Student: Which surface of the target does this nanobody cover?

Tutor: It covers neighbouring helices, strands and loops of a DUF6894 domain-containing protein from Afipia. All structures and binding effects here are computed, not measured.

Student: The target sequence is MRFHFNLADGKSVADKGNQDLDDAVQASEVAEEMAGRLLRERPSLAQKGYAIVVNDEEGAEVYRAKLSGRA

The starting binder, our first reference, is EVQLQASGGGLVQAGGSLRLSCAASGSLDINYEVAWYRQSPGKERELVAKSHDGETDYADSVKGRFTISNDAAKNTVDLQMNSLKPEDTAVYYCNAENIILRPLGQDDYSVWGQGTQVTVSS

Here is the predicted structure of the unmutated complex.
């Protein structure tokens, strides 16, 4: 299944920010790892309401990993 | 696809100022880090300044003299260059890098504008 990943408030999905994965559970795990990596590289993104937003091919949001470091 | 166009270069005397501007054809939202690079003859292209979400970083050689800024209304990234020196003579390039691809395990993706010449005479 193809999923689309973007930083911030559900902006347009870019072709280069997508990945083929088994299911939405795997997509949620990828999103959490991405959020962790971004926060490690860019600590200033914490606590600003940003998230890695995951959409399916139909455009539906299936997961959101907050950049607050807390679930 | 985002496309970039740099402008504002020219000839200026040492001690003078110039403002470079980089216009983007698409939205440079939080997914992109923007930067200015420069290349002098016979040297490698070097980072001058970069910016993401209000966080900036500068090469030591330009700290205190150059300021990078975003203008969301105009969809531009500007480089204000003050106290210019002959050593700042170079072709200046703007760049936008998508910052989520590497955390996603994919290849880096960045877009480069055409260069604009800055010449600082002594």
């Amino acid at each position: 299944m193809r999923f689309h990943f973007n930083l911030a408030d559900g902006k347009s999905v870019a072709d280069k920010g997508n990945q083929d994965l088994d299911d939405a559970v795997q997509a949620s795990e990828v999103a959490e790892e991405m959020a962790g990596r971004l926060l490690r590289e860019r600590p200033s993104l914490a606590q600003k309401g940003y998230a890695i937003v995951v959409n399916d091919e139909e455009g539906a949001e299936v997961y959101r990993a907050k950049l607050s470091g807390r679930a | 696809e985002v496309q970039l166009q740099a402008s504002g270069g020219g000839l200026v005397q040492a001690g003078g100022s110039l403002r470079l501007s980089c216009a983007a054809s698409g939205s440079l939202d939080i997914n992109y880090e923007v930067a200015w690079y420069r290349q002098s003859p016979g040297k490698e292209r070097e980072l001058v300044a970069k910016s993401h979400d209000g966080e900036t970083d500068y090469a030591d050689s330009v700290k205190g003299r150059f300021t990078i800024s975003n203008d969301a209304a105009k969809n531009t990234v500007d480089l204000q260059m003050n106290s210019l020196k002959p050593e700042d003579t170079a072709v200046y390039y703007c760049n936008a890098e998508n910052i989520i691809l590497r955390p996603l395990g994919q290849d880096d993706y960045s877009v480069w504008g055409q260069g604009t010449q800055v010449t600082v005479s002594s």

Numbering is sequential, not an antibody scheme. The first trial changes binder arginine 102 to asparagine, proline 103 to glycine and leucine 104 to asparagine. What happens?

Tutor: It is predicted to diminish binding, with no reliable pose. In the reference, these CDR3 residues make a salt bridge to target Glu41 and pack against target Phe5, Met34 and Leu38. Glycine and asparagines probably cover that greasy patch poorly.

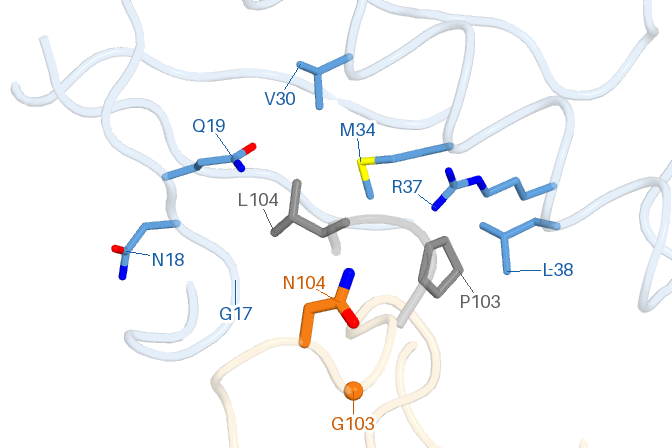
Leucine 104 to asparagine and proline 103 to glycine, overlaid on the reference pose (old side chains gray, new orange), near target Gln19, Met34 and Leu38 (blue). The close-ups each come from a single predicted structure, whose polar contacts are dashed; the discussion ignores those that don't recur across predictions.

Student: What about proline 103 to tyrosine with leucine 104 to methionine?

Tutor: This pair is predicted to boost binding and becomes the reference. Tyrosine keeps the backbone hydrogen bond to target Arg37 and adds a hydrogen bond to target Glu41. Methionine stays against target Phe5 and Gly17, though both residues leave target Met34. Either mutation could be responsible.

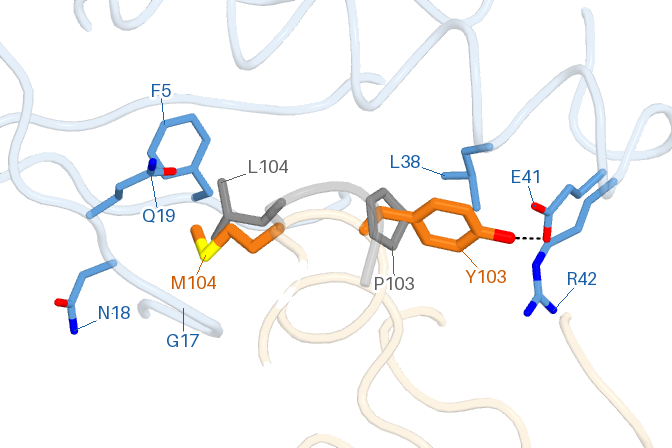
Proline 103 to tyrosine and leucine 104 to methionine, near target Phe5 and Glu41.

Student: And glutamate 33 to tyrosine, arginine 102 to valine and tyrosine 103 to arginine?

Tutor: Predicted binding diminishes sharply, and the binder's placement becomes uncertain. Salt bridges to target Arg42 and Glu41 lose their binder partners, and target Arg37 may repel the new arginine.

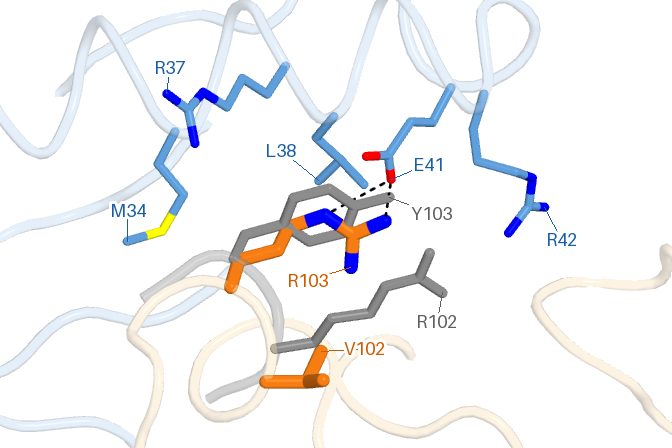
Tyrosine 103 to arginine and arginine 102 to valine, near target Arg37 and Glu41.

Student: How do isoleucine 30 to valine and histidine 52 to serine fare?

Tutor: They are predicted to diminish binding greatly, leaving no dependable pose. The isoleucine rests on target Leu7 and Tyr50, the histidine on target Leu45. Shorter side chains may fall short of them.

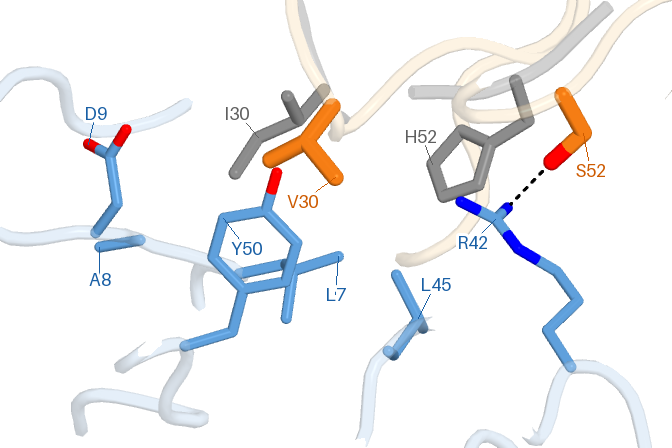
Isoleucine 30 to valine and histidine 52 to serine, near target Leu7, Leu45 and Tyr50.

Student: Tyrosine 32 to asparagine with asparagine 98 to aspartate?

Tutor: Modelled binding diminishes steeply, with no settled arrangement. The tyrosine only grazes target Lys16, whose backbone hydrogen-bonds to binder Asn98. Aspartate's side chain cannot donate such a bond, which might matter.

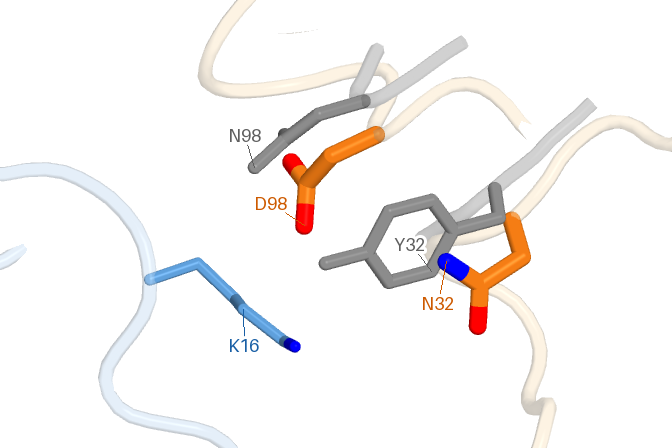
Asparagine 98 to aspartate and tyrosine 32 to asparagine, near target Lys16.

Student: What of aspartate 29 to tyrosine and histidine 52 to tryptophan?

Tutor: These are predicted to diminish binding severely, and the new contacts are unclear. The aspartate's salt bridge to target Lys16 is a plausible loss, but the ring against target Leu45 changes too.

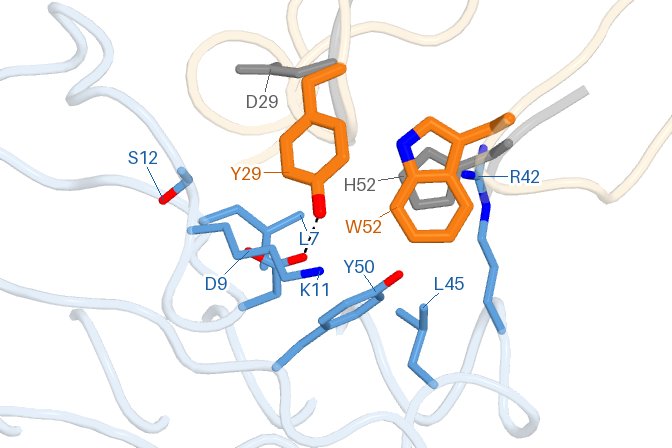
Histidine 52 to tryptophan and aspartate 29 to tyrosine, near target Asp9 and Leu45.

Student: Asparagine 98 to tyrosine, isoleucine 99 to leucine and tyrosine 103 to threonine?

Tutor: Together they greatly diminish predicted binding. Binder position 98 trades its hydrogen bond with target Lys16's backbone for one with target Asn6. Leucine merely brushes target Leu38, where isoleucine packs, and threonine lacks the bond to target Glu41. Binder Asp29 also loses its salt bridge, so several losses may accumulate.

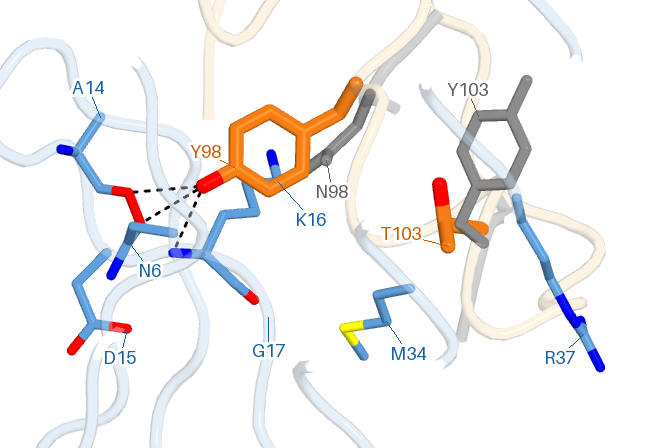
Tyrosine 103 to threonine and asparagine 98 to tyrosine, near target Asn6, Lys16 and Arg37.

Student: And isoleucine 30 to threonine, isoleucine 100 to arginine and tyrosine 103 to asparagine?

Tutor: Binding is predicted to diminish sharply, without a trustworthy pose. All three originals pack against the target, with binder Ile100 touching target Phe5, Leu7 and Met34. Burying a charge there is probably costly.

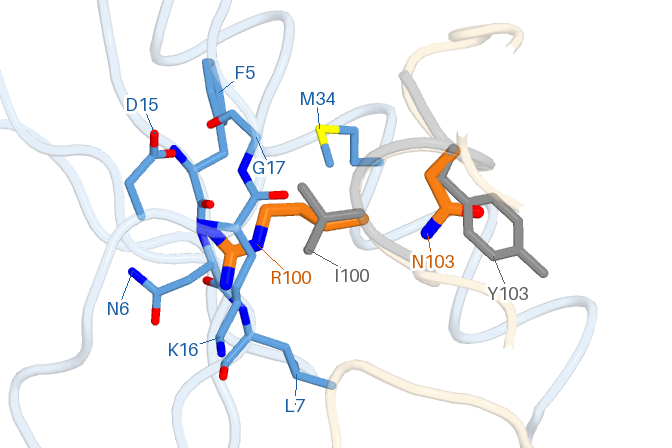
Isoleucine 100 to arginine and tyrosine 103 to asparagine, overlaid on the reference pose near target Phe5 and Met34.

Student: What about histidine 52 to tryptophan, glutamate 97 to isoleucine and tyrosine 103 to leucine?

Tutor: Predicted binding is essentially unchanged, so the reference stays. Leucine swaps target Glu41 for packing on target Met34, tryptophan adds packing on target Arg42, and isoleucine makes no lasting contact. Binder Asp53 and Glu55 lose packing, so gains and losses may cancel.

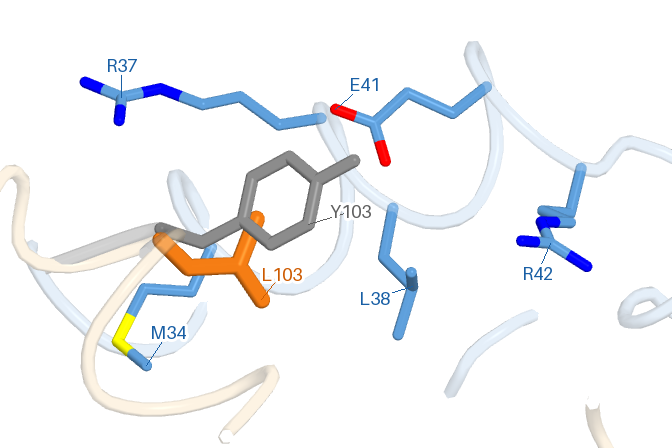
Tyrosine 103 to leucine, near target Met34, Arg37 and Leu38.

Student: Asparagine 31 to glutamate, arginine 102 to lysine and tyrosine 103 to glutamate?

Tutor: Computed binding stays about level, and the reference holds. Binder Glu31 preserves the hydrogen bond to target Leu7's backbone. Lysine loses the salt bridge to target Glu41, while binder Glu103 gains one to target Arg37, perhaps compensating despite lying near that same target glutamate.

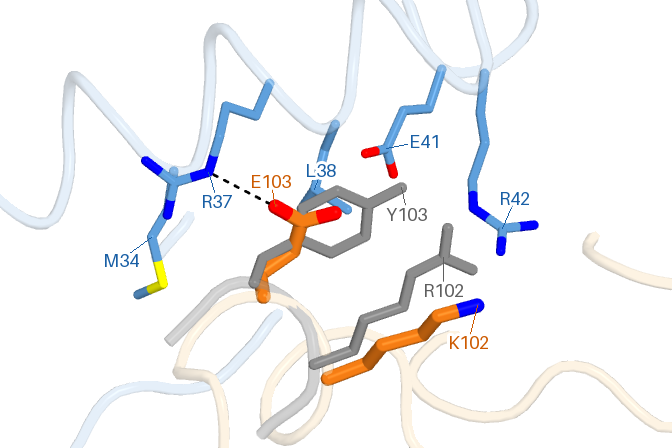
Tyrosine 103 to glutamate and arginine 102 to lysine, near target Arg37 and Glu41.

Student: How about isoleucine 30 to aspartate with asparagine 31 to methionine?

Tutor: That is predicted to diminish binding greatly, and no clear pose emerges. Both originals touch target Leu7. Aspartate likely suits that nonpolar neighbour badly, and methionine lacks asparagine's hydrogen-bonding amide.

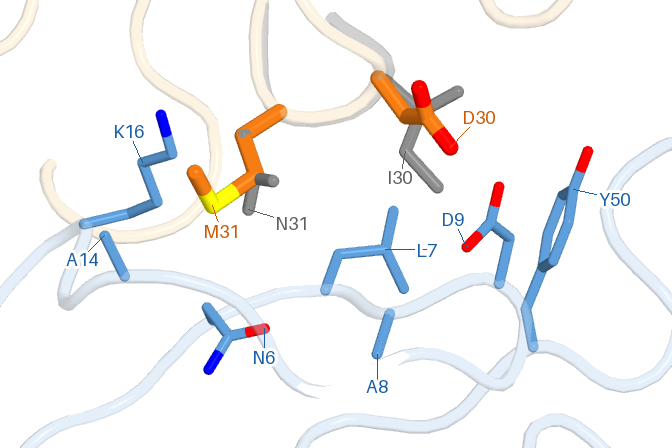
Isoleucine 30 to aspartate and asparagine 31 to methionine, overlaid on the reference pose near target Leu7 and Tyr50.

Student: Asparagine 31 to histidine, tyrosine 32 to lysine and isoleucine 100 to phenylalanine?

Tutor: Expected binding diminishes steeply, with the placement unresolved. Binder Asn31 and Ile100 lie against target Leu7 and Lys16, where rigid rings may not fit. The added lysine might also repel the target's.

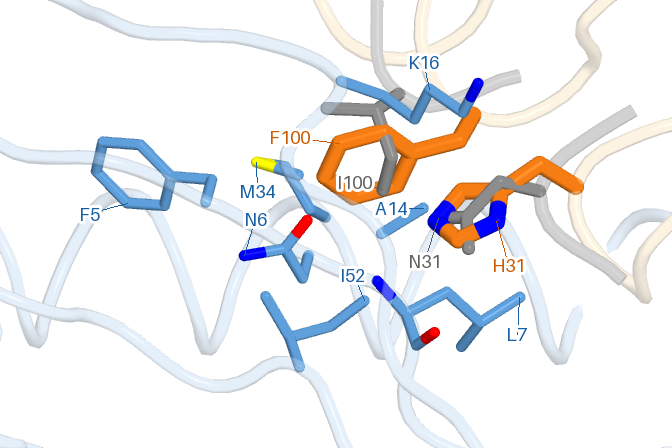
Isoleucine 100 to phenylalanine and asparagine 31 to histidine, near target Leu7 and Lys16.

Student: And asparagine 31 to lysine, tyrosine 32 to tryptophan and methionine 104 to lysine?

Tutor: They severely diminish predicted binding and give no credible pose. One lysine replaces the methionine on target Phe5, the other the asparagine beside target Lys16. Positive charge could be unwelcome at either.

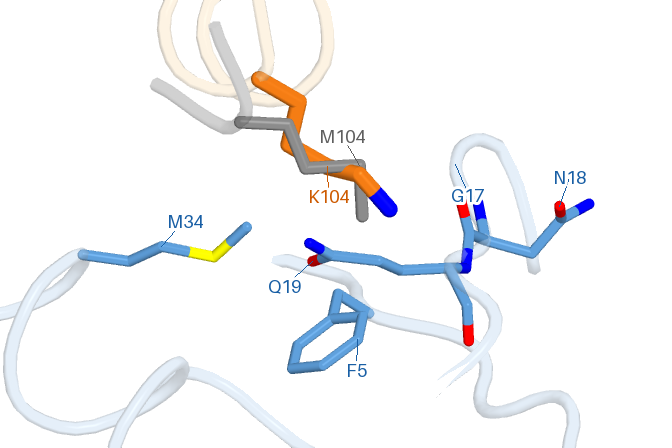
Methionine 104 to lysine, near target Phe5 and Gly17.

Student: What do asparagine 31 to aspartate and methionine 104 to glutamine do?

Tutor: They are predicted to diminish binding sharply, leaving the contacts uncertain. Aspartate may forfeit the hydrogen bond to target Leu7, although glutamate keeps it, so charge alone seems an insufficient explanation. Glutamine may be too polar for target Phe5.

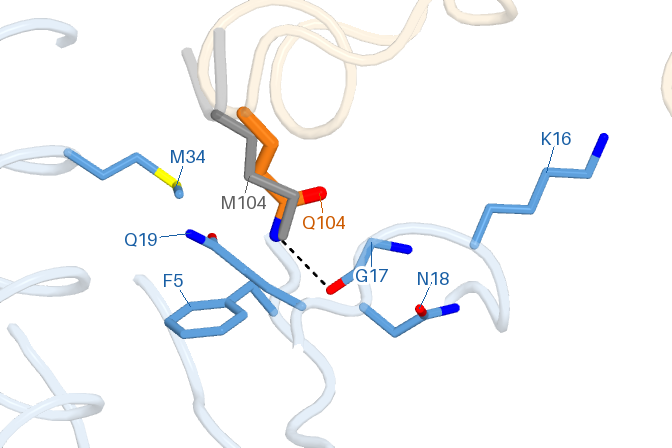
Methionine 104 to glutamine, near target Phe5 and Met34.

Student: Tyrosine 103 to leucine, methionine 104 to leucine and glutamine 106 to serine?

Tutor: This trial is predicted to boost binding and becomes the reference. Binder Leu103 gives up target Glu41 but keeps its backbone bond to target Arg37. Both leucines reach target Met34, and the restored Leu104 regains target Gln19. Serine drops a glancing contact with target Asn18. Fuller hydrophobic packing is the likely benefit, though no mutation is isolated.

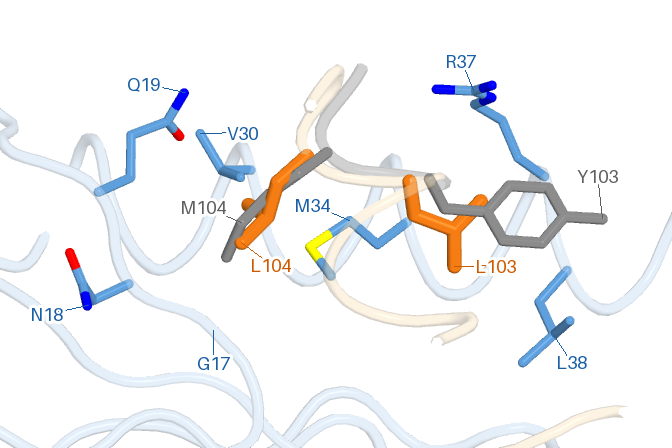
Methionine 104 to leucine and tyrosine 103 to leucine, near target Gln19, Met34 and Leu38.

Student: And histidine 52 to tryptophan, aspartate 57 to asparagine and glutamate 97 to isoleucine?

Tutor: Predicted binding diminishes. In this reference, the histidine hydrogen-bonds to target Arg42 and the glutamate forms a salt bridge with it. Tryptophan's packing there probably cannot replace both. Binder position 57 has no stable contact either way.

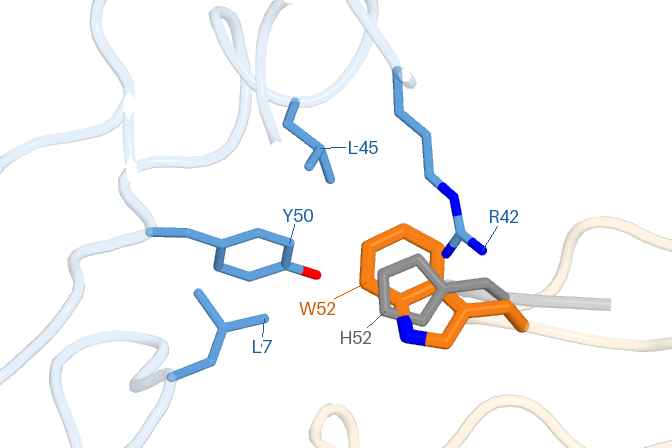
Histidine 52 to tryptophan, near target Arg42 and Leu45.

Student: Which design is best overall?

Tutor: The one differing from the start by proline 103 to leucine and glutamine 106 to serine. Together these are predicted to boost binding greatly, with moderate confidence in the interface.

Its sequence is EVQLQASGGGLVQAGGSLRLSCAASGSLDINYEVAWYRQSPGKERELVAKSHDGETDYADSVKGRFTISNDAAKNTVDLQMNSLKPEDTAVYYCNAENIILRLLGSDDYSVWGQGTQVTVSS

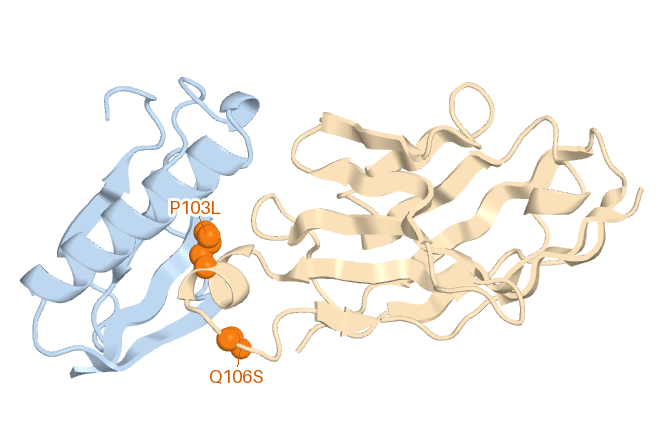
The final complex, target pale blue and binder pale orange, with side chains differing from the start as orange spheres.

Student: What does this target want from a binder?

Tutor: The predictions favor aliphatic side chains at binder positions 99, 100, 103 and 104, covering target Phe5, Leu7, Met34 and Leu38, plus binder Ile30 against target Tyr50. Position 103 allows some variety, keeping its backbone bond to target Arg37.

Around that core, they favor binder Asn31 and Asn98 bonding to the target's backbone, binder His52 meeting target Arg42, and complementary charges: binder Asp29 with target Lys16, binder Glu33 and Glu97 with target Arg42, and binder Asp53 with target Lys48. They disfavor combinations that put polar or charged side chains at binder positions 30, 100 or 104, or strip target Arg42 of its polar partners.